# Tuning a minibinder against an ArsR-type protein

The target was an HTH arsR-type domain-containing protein from Hyphomicrobiales.

Target sequence: MQKGPLCRHADDAAAFLTAFANSKRIQIMCELLSGELAVGTIAVKVGLSQSALSQHLARLRSLGLVRTRRDKQTIYYSCNSENVRTLFATLDLMFVNPPAKVPLALAHST

Starting binder: SIKEEIKNKFYSEAREMLEDQIENGEEIDVKATAEIIKDFHLSKYPEKYDDYIERVFHEALEYFKKVIKELLQ

The predicted pose of the binder on its target:
């Protein structure tokens, strides 16, 4: 049985997934996939200070996962990545019935 | 002056963000860092400062690229 494309592109896949190994970056991306948002609106919606948001946006921008558009004095952020849309659609399906939180002691007893 | 404030805050914010990236062992990205700060400055200050903010951005980008390169050697 042939290995799939994921195994041939493991380094790229790992880098892409690492971008989302942070719940605030997932929340930011959820908002940006729904439409453009001004930078101040993102901070309010995800409950971050501007300083904390700036670090997350810098990381996402470094990975090419966000775009900007300026309209007068407002900078709008968005995500126009089909790979991100596909990943998040898949994650949505996986979390239709979110896994129950299992205390660590109980998880090991069975 | 407002121009002095723009320049001083740009440099201090960029320094703080880059120092955090270094301290946390993260990939250091001077360009992405400076671009985010430029976006906030363009939103904060009146439009007549746009050309000055762009000049501060390019100056800071060159400065911090040099500083980071020397630090990592």
């Amino acid at each position: 049985m042939q290995k799939g494309p994921l195994c041939r592109h493991a380094d790229d896949a790992a880098a892409f997934l690492t971008a989302f190994a942070n719940s605030k970056r997932i929340q930011i991306m959820c908002e940006l996939l729904s439409g453009e948002l001004a930078v101040g609106t993102i901070a309010v919606k995800v409950g971050l200070s501007q300083s904390a948001l700036s670090q997350h946006l810098a990381r996402l921008r470094s990975l090419g996962l966000v775009r900007t558009r300026r309209d007068k004095q407002t900078i709008y952020y968005s995500c126009n990545s089909e790979n991100v849309r596909t990943l998040f659609a898949t994650l949505d399906l996986m979390f239709v019935n979110p896994p129950a939180k299992v205390p660590l002691a109980l998880a090991h007893s069975t | 002056s407002i121009k002095e404030e723009i320049k001083n805050k740009f440099y201090s914010e960029a320094r703080e963000m880059l120092e955090d990236q270094i301290e946390n062992g993260e990939e250091i990205d001077v360009k992405a860092t400076a671009e985010i700060i430029k976006d906030f400055h363009l939103s904060k200050y009146p439009e007549k400062y746009d050309d000055y903010i762009e000049r501060v951005f390019h100056e800071a980008l060159e400065y911090f690229k040099k500083v980071i390169k020397e630090l990592l050697q």

All structures and effects on binding described here were computed, not measured.

## Round 1

Binder glutamine 21 was changed to threonine and isoleucine 36 to tyrosine. Gln21 had hydrogen-bonded to target Gln55, while Ile36 lay against target Ser54, Leu57, Ala58 and Tyr77. The pair was expected to weaken binding greatly. No reliable complex emerged, perhaps because tyrosine was too bulky for that site.

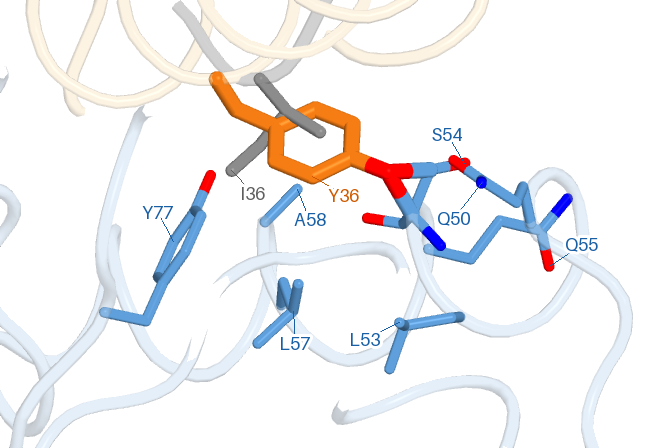
Isoleucine 36 to tyrosine near target Ser54, Leu57 and Tyr77, with the old side chain gray, the new one orange and target residues blue. Only one of the repeated predictions is pictured each time, with dashes for its possible hydrogen bonds; the text follows the consensus of the predictions, so the two can differ.

## Round 2

Binder aspartate 20 went to asparagine and glutamate 27 to proline. The originals had only grazed target Gln55 and Arg59, respectively. The binder bearing both was predicted to engage the target more tightly, and became the current lead. Asn20 now rested against Gln55 and Pro27 against Arg59. Proline may also have steadied its loop, though neither mutation was tested alone.

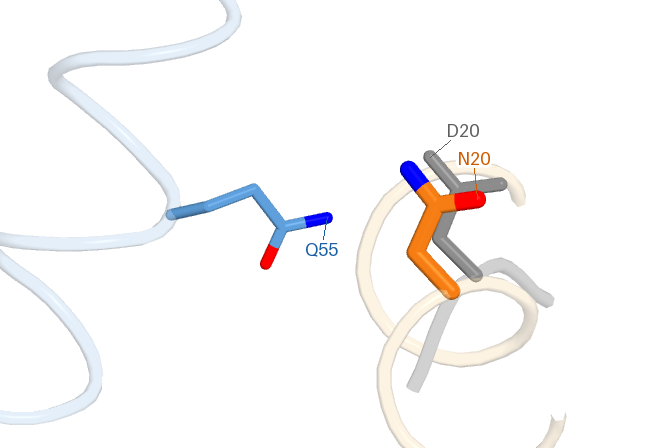
Aspartate 20 to asparagine beside target Gln55.

## Round 3

Methionine 17, against target Ser54 and Gln55, was mutated to glutamine, and alanine 32, against target Arg61 and Ser62, to tyrosine. Once both were introduced, the modelled interaction weakened sharply. The binder could not be placed with confidence; lost methionine packing or crowding by tyrosine could have been responsible.

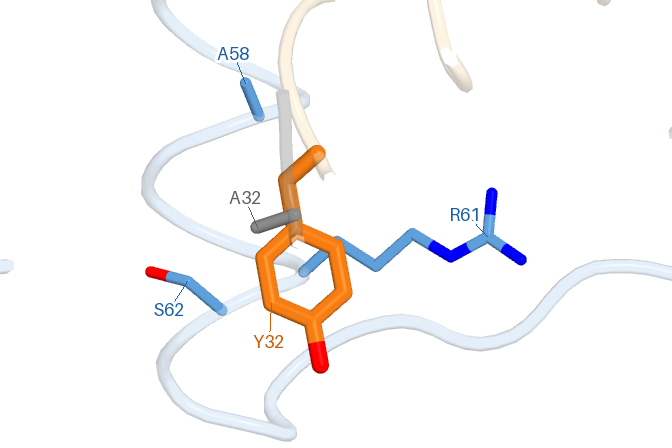
Alanine 32 to tyrosine near target Ala58, Arg61 and Ser62.

## Round 4

Asparagine 20, resting on target Gln55, became isoleucine, and loop aspartate 29, hydrogen-bonded to target Ser62, became serine. Predicted binding deteriorated versus the current lead. Both replacements merely brushed their partners. Isoleucine probably suited the polar Gln55 poorly, and serine may have been too short to keep the bond.

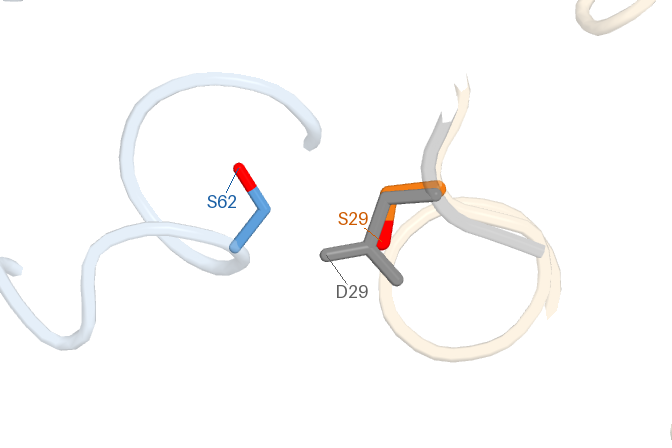
Aspartate 29 to serine beside target Ser62.

## Round 5

Phenylalanine 40 went to arginine and glutamate 47 to phenylalanine. Phe40 had covered target Val39 and Gln50, while Glu47 skimmed target Arg70, Lys72 and Gln73. The variant's computed affinity sank far below the current lead's. Arg40 hydrogen-bonded to target Ser54 and Phe47 settled against its neighbors, but this apparently could not repay the loss of aromatic packing at position 40.

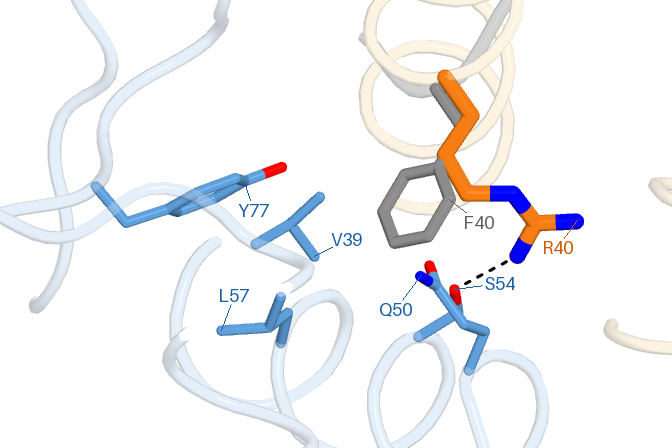
Phenylalanine 40 to arginine near target Val39, Gln50 and Ser54.

## Round 6

This round changed lysine 3 to glutamate, glutamate 35 to arginine and aspartate 39 to glutamate. Lys3 had no lasting contact, Glu35 had a salt bridge to target Arg61, and Asp39 touched target Ile75 and hydrogen-bonded to Tyr77. The set was expected to weaken binding severely. No dependable structure resulted, but a positive charge facing Arg61 was a plausible liability.

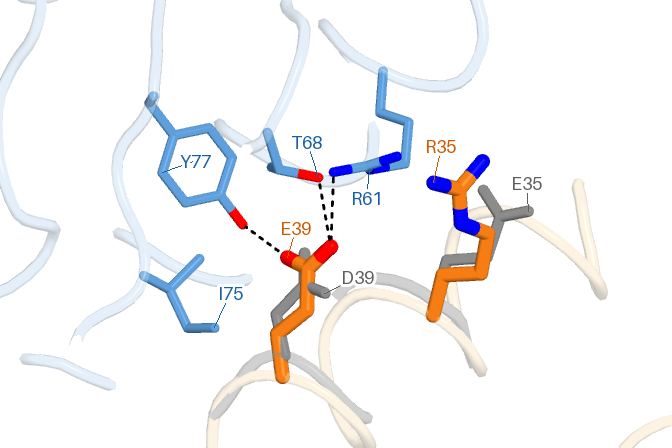
Aspartate 39 to glutamate and glutamate 35 to arginine near target Arg61 and Tyr77.

## Round 7

Glutamine 21, by now scarcely reaching target Gln55, became phenylalanine. Isoleucine 36, nestled among target Ser54, Leu57, Ala58, Arg61 and Tyr77, became threonine. This binder was predicted to engage the target far more tightly, and took over as the current lead.

Phe21 spread across target Gln55, Ala58 and Arg59. Thr36 still met Ser54 and Ala58 while hydrogen-bonding to Arg61, and binder Asn20 gained a hydrogen bond to Gln55. A flat ring covering the target helix and a small hydroxyl-bearing side chain beside the arginine may both have helped.

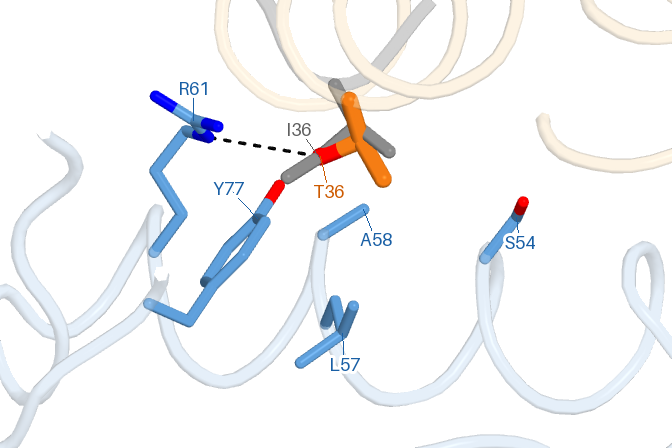
Isoleucine 36 to threonine near target Ser54, Ala58 and Arg61.

## Round 8

Asparagine 20 went to lysine, threonine 36 to leucine and glutamate 47 to serine. Asn20 and Thr36 had hydrogen-bonded to target Gln55 and Arg61, respectively, and Glu47 leaned on target Gln73. With these in place, the modelled interaction weakened greatly. The binder's placement was uncertain, though leucine has no hydroxyl to offer Arg61, which may have contributed.

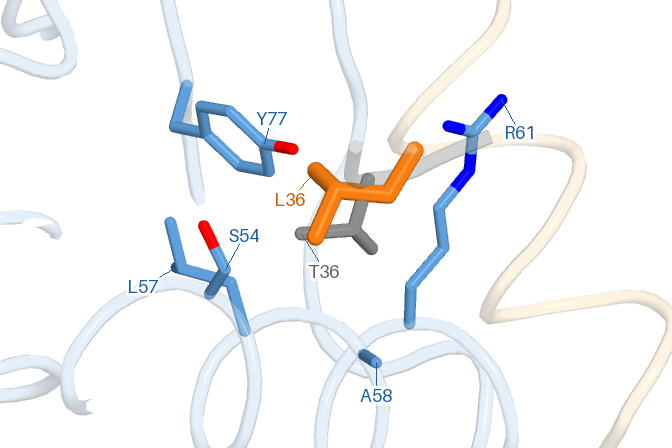
Threonine 36 to leucine near target Ser54, Ala58 and Arg61.

## Round 9

Threonine 36, a partner of target Arg61, became asparagine, while serine 43 and tyrosine 45 each became lysine. Ser43 had grazed target Val39, Gln73, Thr74 and Ile75, and Tyr45 made a backbone hydrogen bond to Gln73. Computed binding deteriorated steeply. No convincing complex formed, possibly because the lysines approached a region already carrying target Arg70 and Lys72.

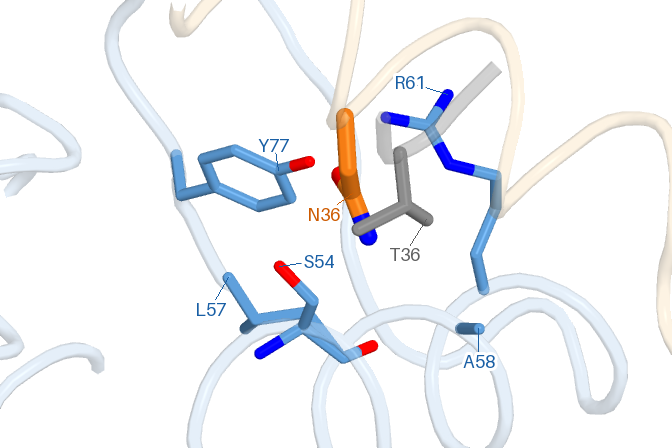
Threonine 36 to asparagine, overlaid on the earlier design's pose, near target Ser54 and Arg61.

## Round 10

Leucine 42, against target Arg70 and Ile75, went to tryptophan, and serine 43, skimming the target around Val39 and Ile75, to methionine. The variant's predicted affinity fell far below the current lead's. With no trustworthy structure, contacts could not explain why.

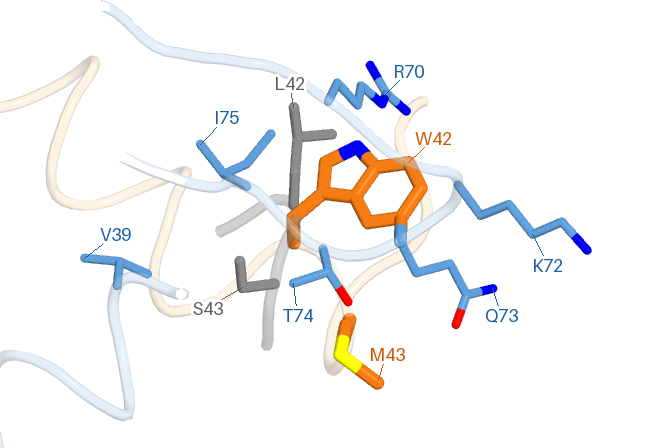
Leucine 42 to tryptophan and serine 43 to methionine near target Val39, Arg70 and Ile75.

## Round 11

Leucine 42 to tryptophan and serine 43 to methionine were tried again, now with lysine 38 to arginine. Lys38 had made no stable target contact. The trio was expected to improve binding, and became the current lead.

Trp42 lay against target Arg70 and Ile75, and Met43 against Val39 and Ile75, a plausible hydrophobic match. Binder Glu26 gained a salt bridge to target Arg25, and binder Glu47 met target Lys72, though Asp39 and Phe40 on the binder lost some packing. Only Arg38 separated this variant from the previous one, yet it too made no lasting contact, so the contacts left the reversal unexplained.

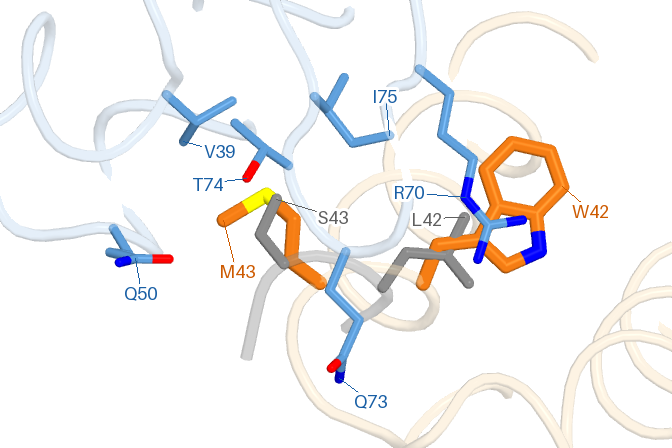
Serine 43 to methionine and leucine 42 to tryptophan near target Val39, Arg70 and Ile75.

## Round 12

Aspartate 29 went to serine and aspartate 39 to asparagine. Asp29 had hydrogen-bonded to target Ser62, while Asp39 now held a salt bridge to target Arg61 alongside its Tyr77 hydrogen bond. This binder was predicted to engage much less tightly. Ser29 hardly reached Ser62, Asn39 kept only its packing against target Ile75, and binder Thr36 lost its bond to Arg61. Removing the charge at 39 may have loosened the network around that arginine.

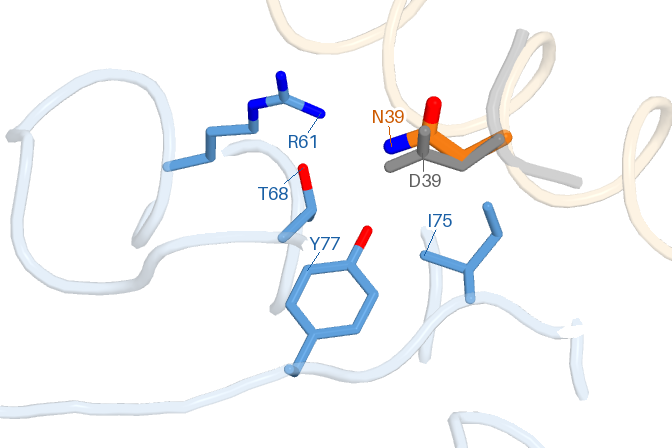
Aspartate 39 to asparagine near target Arg61, Ile75 and Tyr77.

## Round 13

Phenylalanine 21, covering target Gln55, Ala58 and Arg59, became isoleucine, and glutamate 47, against target Lys72, became arginine. Once both were introduced, the computed interaction weakened drastically. No clear binding arrangement emerged. Isoleucine may have lacked the ring's reach, and arginine could have repelled Lys72.

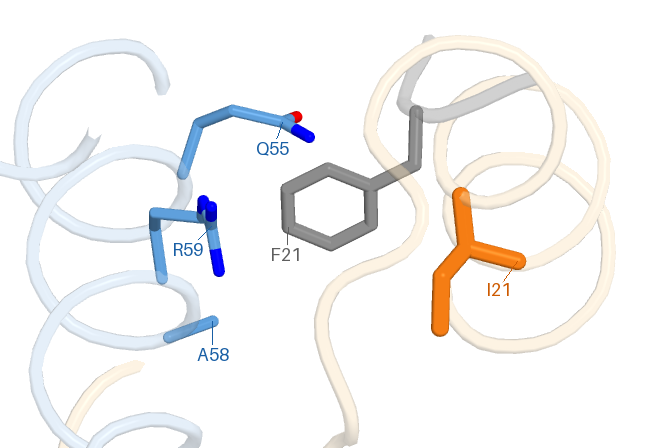
Phenylalanine 21 to isoleucine, overlaid on the earlier design's pose, near target Gln55, Ala58 and Arg59.

## Round 14

Asparagine 20 went to glutamine and phenylalanine 21 to tyrosine. Both had pressed against target Gln55, Asn20 with a hydrogen bond. Modelled binding declined versus the current lead. Gln20 only brushed Gln55, Tyr21 traded its packing for a hydrogen bond to that residue's backbone, and binder Met17 lost contacts. Even conservative changes seemed to disturb the fit of this helix.

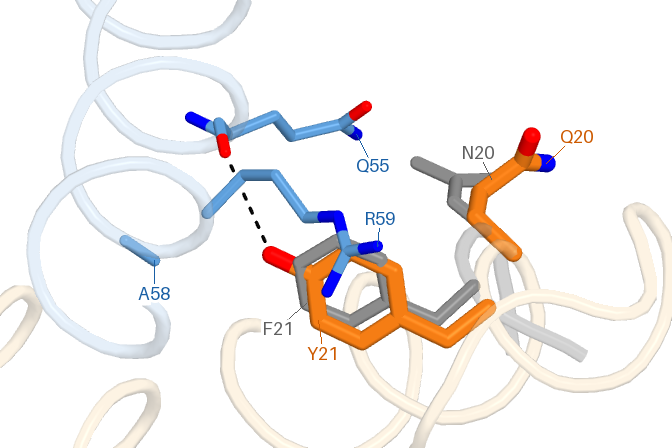
Phenylalanine 21 to tyrosine and asparagine 20 to glutamine near target Gln55, Ala58 and Arg59.

## Round 15

Phenylalanine 21 became glutamine, phenylalanine 40 methionine and tryptophan 42 leucine. Their rings had covered the target around Gln55, Val39 and Ile75, respectively. The variant's expected affinity dropped below the current lead's. Gln21 made no steady contact, Met40 lost target Ser54 and Leu57, and Leu42 lost Ile75, suggesting that the broad aromatic surfaces had been useful.

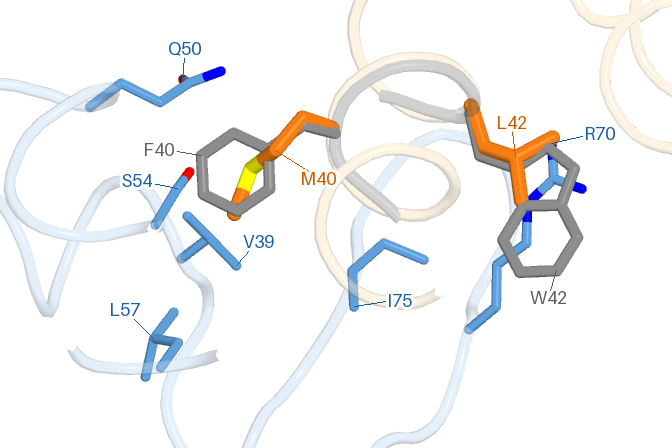
Phenylalanine 40 to methionine and tryptophan 42 to leucine near target Val39, Leu57 and Arg70.

## Round 16

Asparagine 20, bonded to target Gln55, went to glutamine, and alanine 32, against target Arg61 and Ser62, to glutamate. The pair was expected to weaken binding greatly. Glu32 formed a salt bridge to Arg61, but Gln20 scarcely met Gln55, and binder Met17 and Asp29 lost their hydrogen bonds. The longer side chains may have displaced their neighbors.

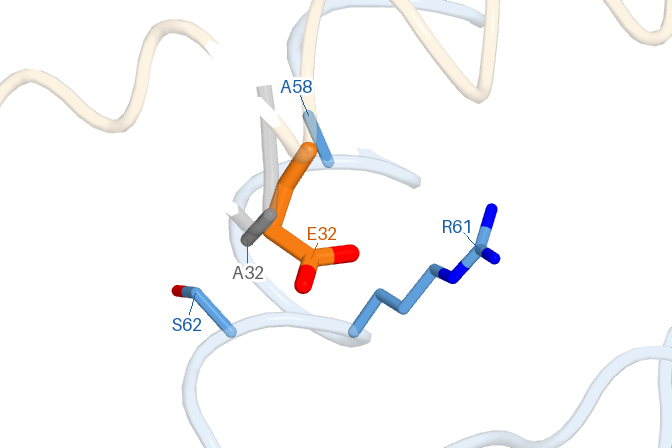
Alanine 32 to glutamate near target Ala58, Arg61 and Ser62.

## Round 17

Methionine 17, on target Ser54 and Gln55, became leucine, and phenylalanine 40, among target Val39, Gln50, Ser54 and Leu57, became tryptophan. This binder was predicted to hold the target far less tightly. It had no reliable placement. Both replacements were hydrophobic, so shape may have been the problem.

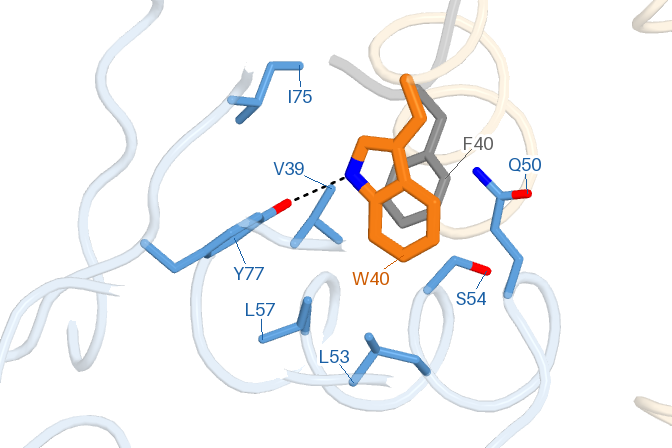
Phenylalanine 40 to tryptophan near target Val39, Gln50 and Leu57.

## Round 18

Binder aspartates 29 and 50 went to glutamine, and aspartate 39 to leucine. Asp29 had hydrogen-bonded to target Ser62, while Asp39 and Asp50 formed salt bridges to target Arg61 and Arg70. Once these mutations were introduced, the modelled interaction weakened sharply. No credible complex remained, plausibly because the binder had lost acids that complemented this basic surface.

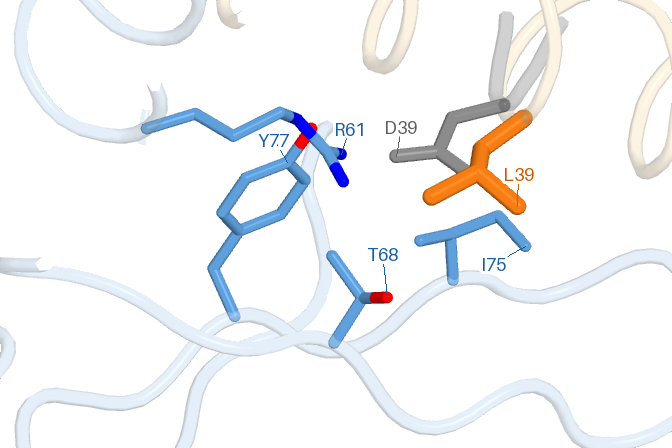
Aspartate 39 to leucine, overlaid on the earlier design's pose, near target Arg61 and Tyr77.

## What this target wants

The best design came from round 11 and also carried the mutations of rounds 2 and 7. It was predicted to bind far better than the start, with a confidently modelled interface.

Final binder: SIKEEIKNKFYSEAREMLENFIENGEPIDVKATAETIRDFHWMKYPEKYDDYIERVFHEALEYFKKVIKELLQ

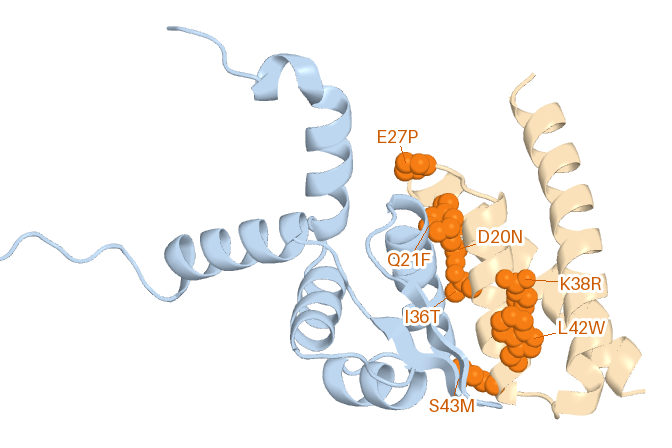
The final complex, with the target pale blue, the binder pale orange and side chains that differ from the start as orange spheres.

The predictions favored a binder that surrounded target Arg61 with acids at 35 and 39, threonine at 36 and a small alanine at 32. Binder acids at 26, 29 and 50 met target Arg25, Ser62 and Arg70. Around target Gln55 and Arg59, the favored set was flexible Met17, a short amide at 20, a plain aromatic ring at 21 and Pro27. Hydrophobic Phe40, Trp42 and Met43 covered the target around Val39, Leu57 and Ile75, although Trp42 and Met43 were favored only alongside binder Arg38.

The predictions disfavored variants that stripped interface acids, enlarged positions 32 or 36, replaced Met17, Asn20, Phe21 or Phe40, or put positive charges at contact positions. Because mutations came in groups, these position-by-position preferences remain inferences.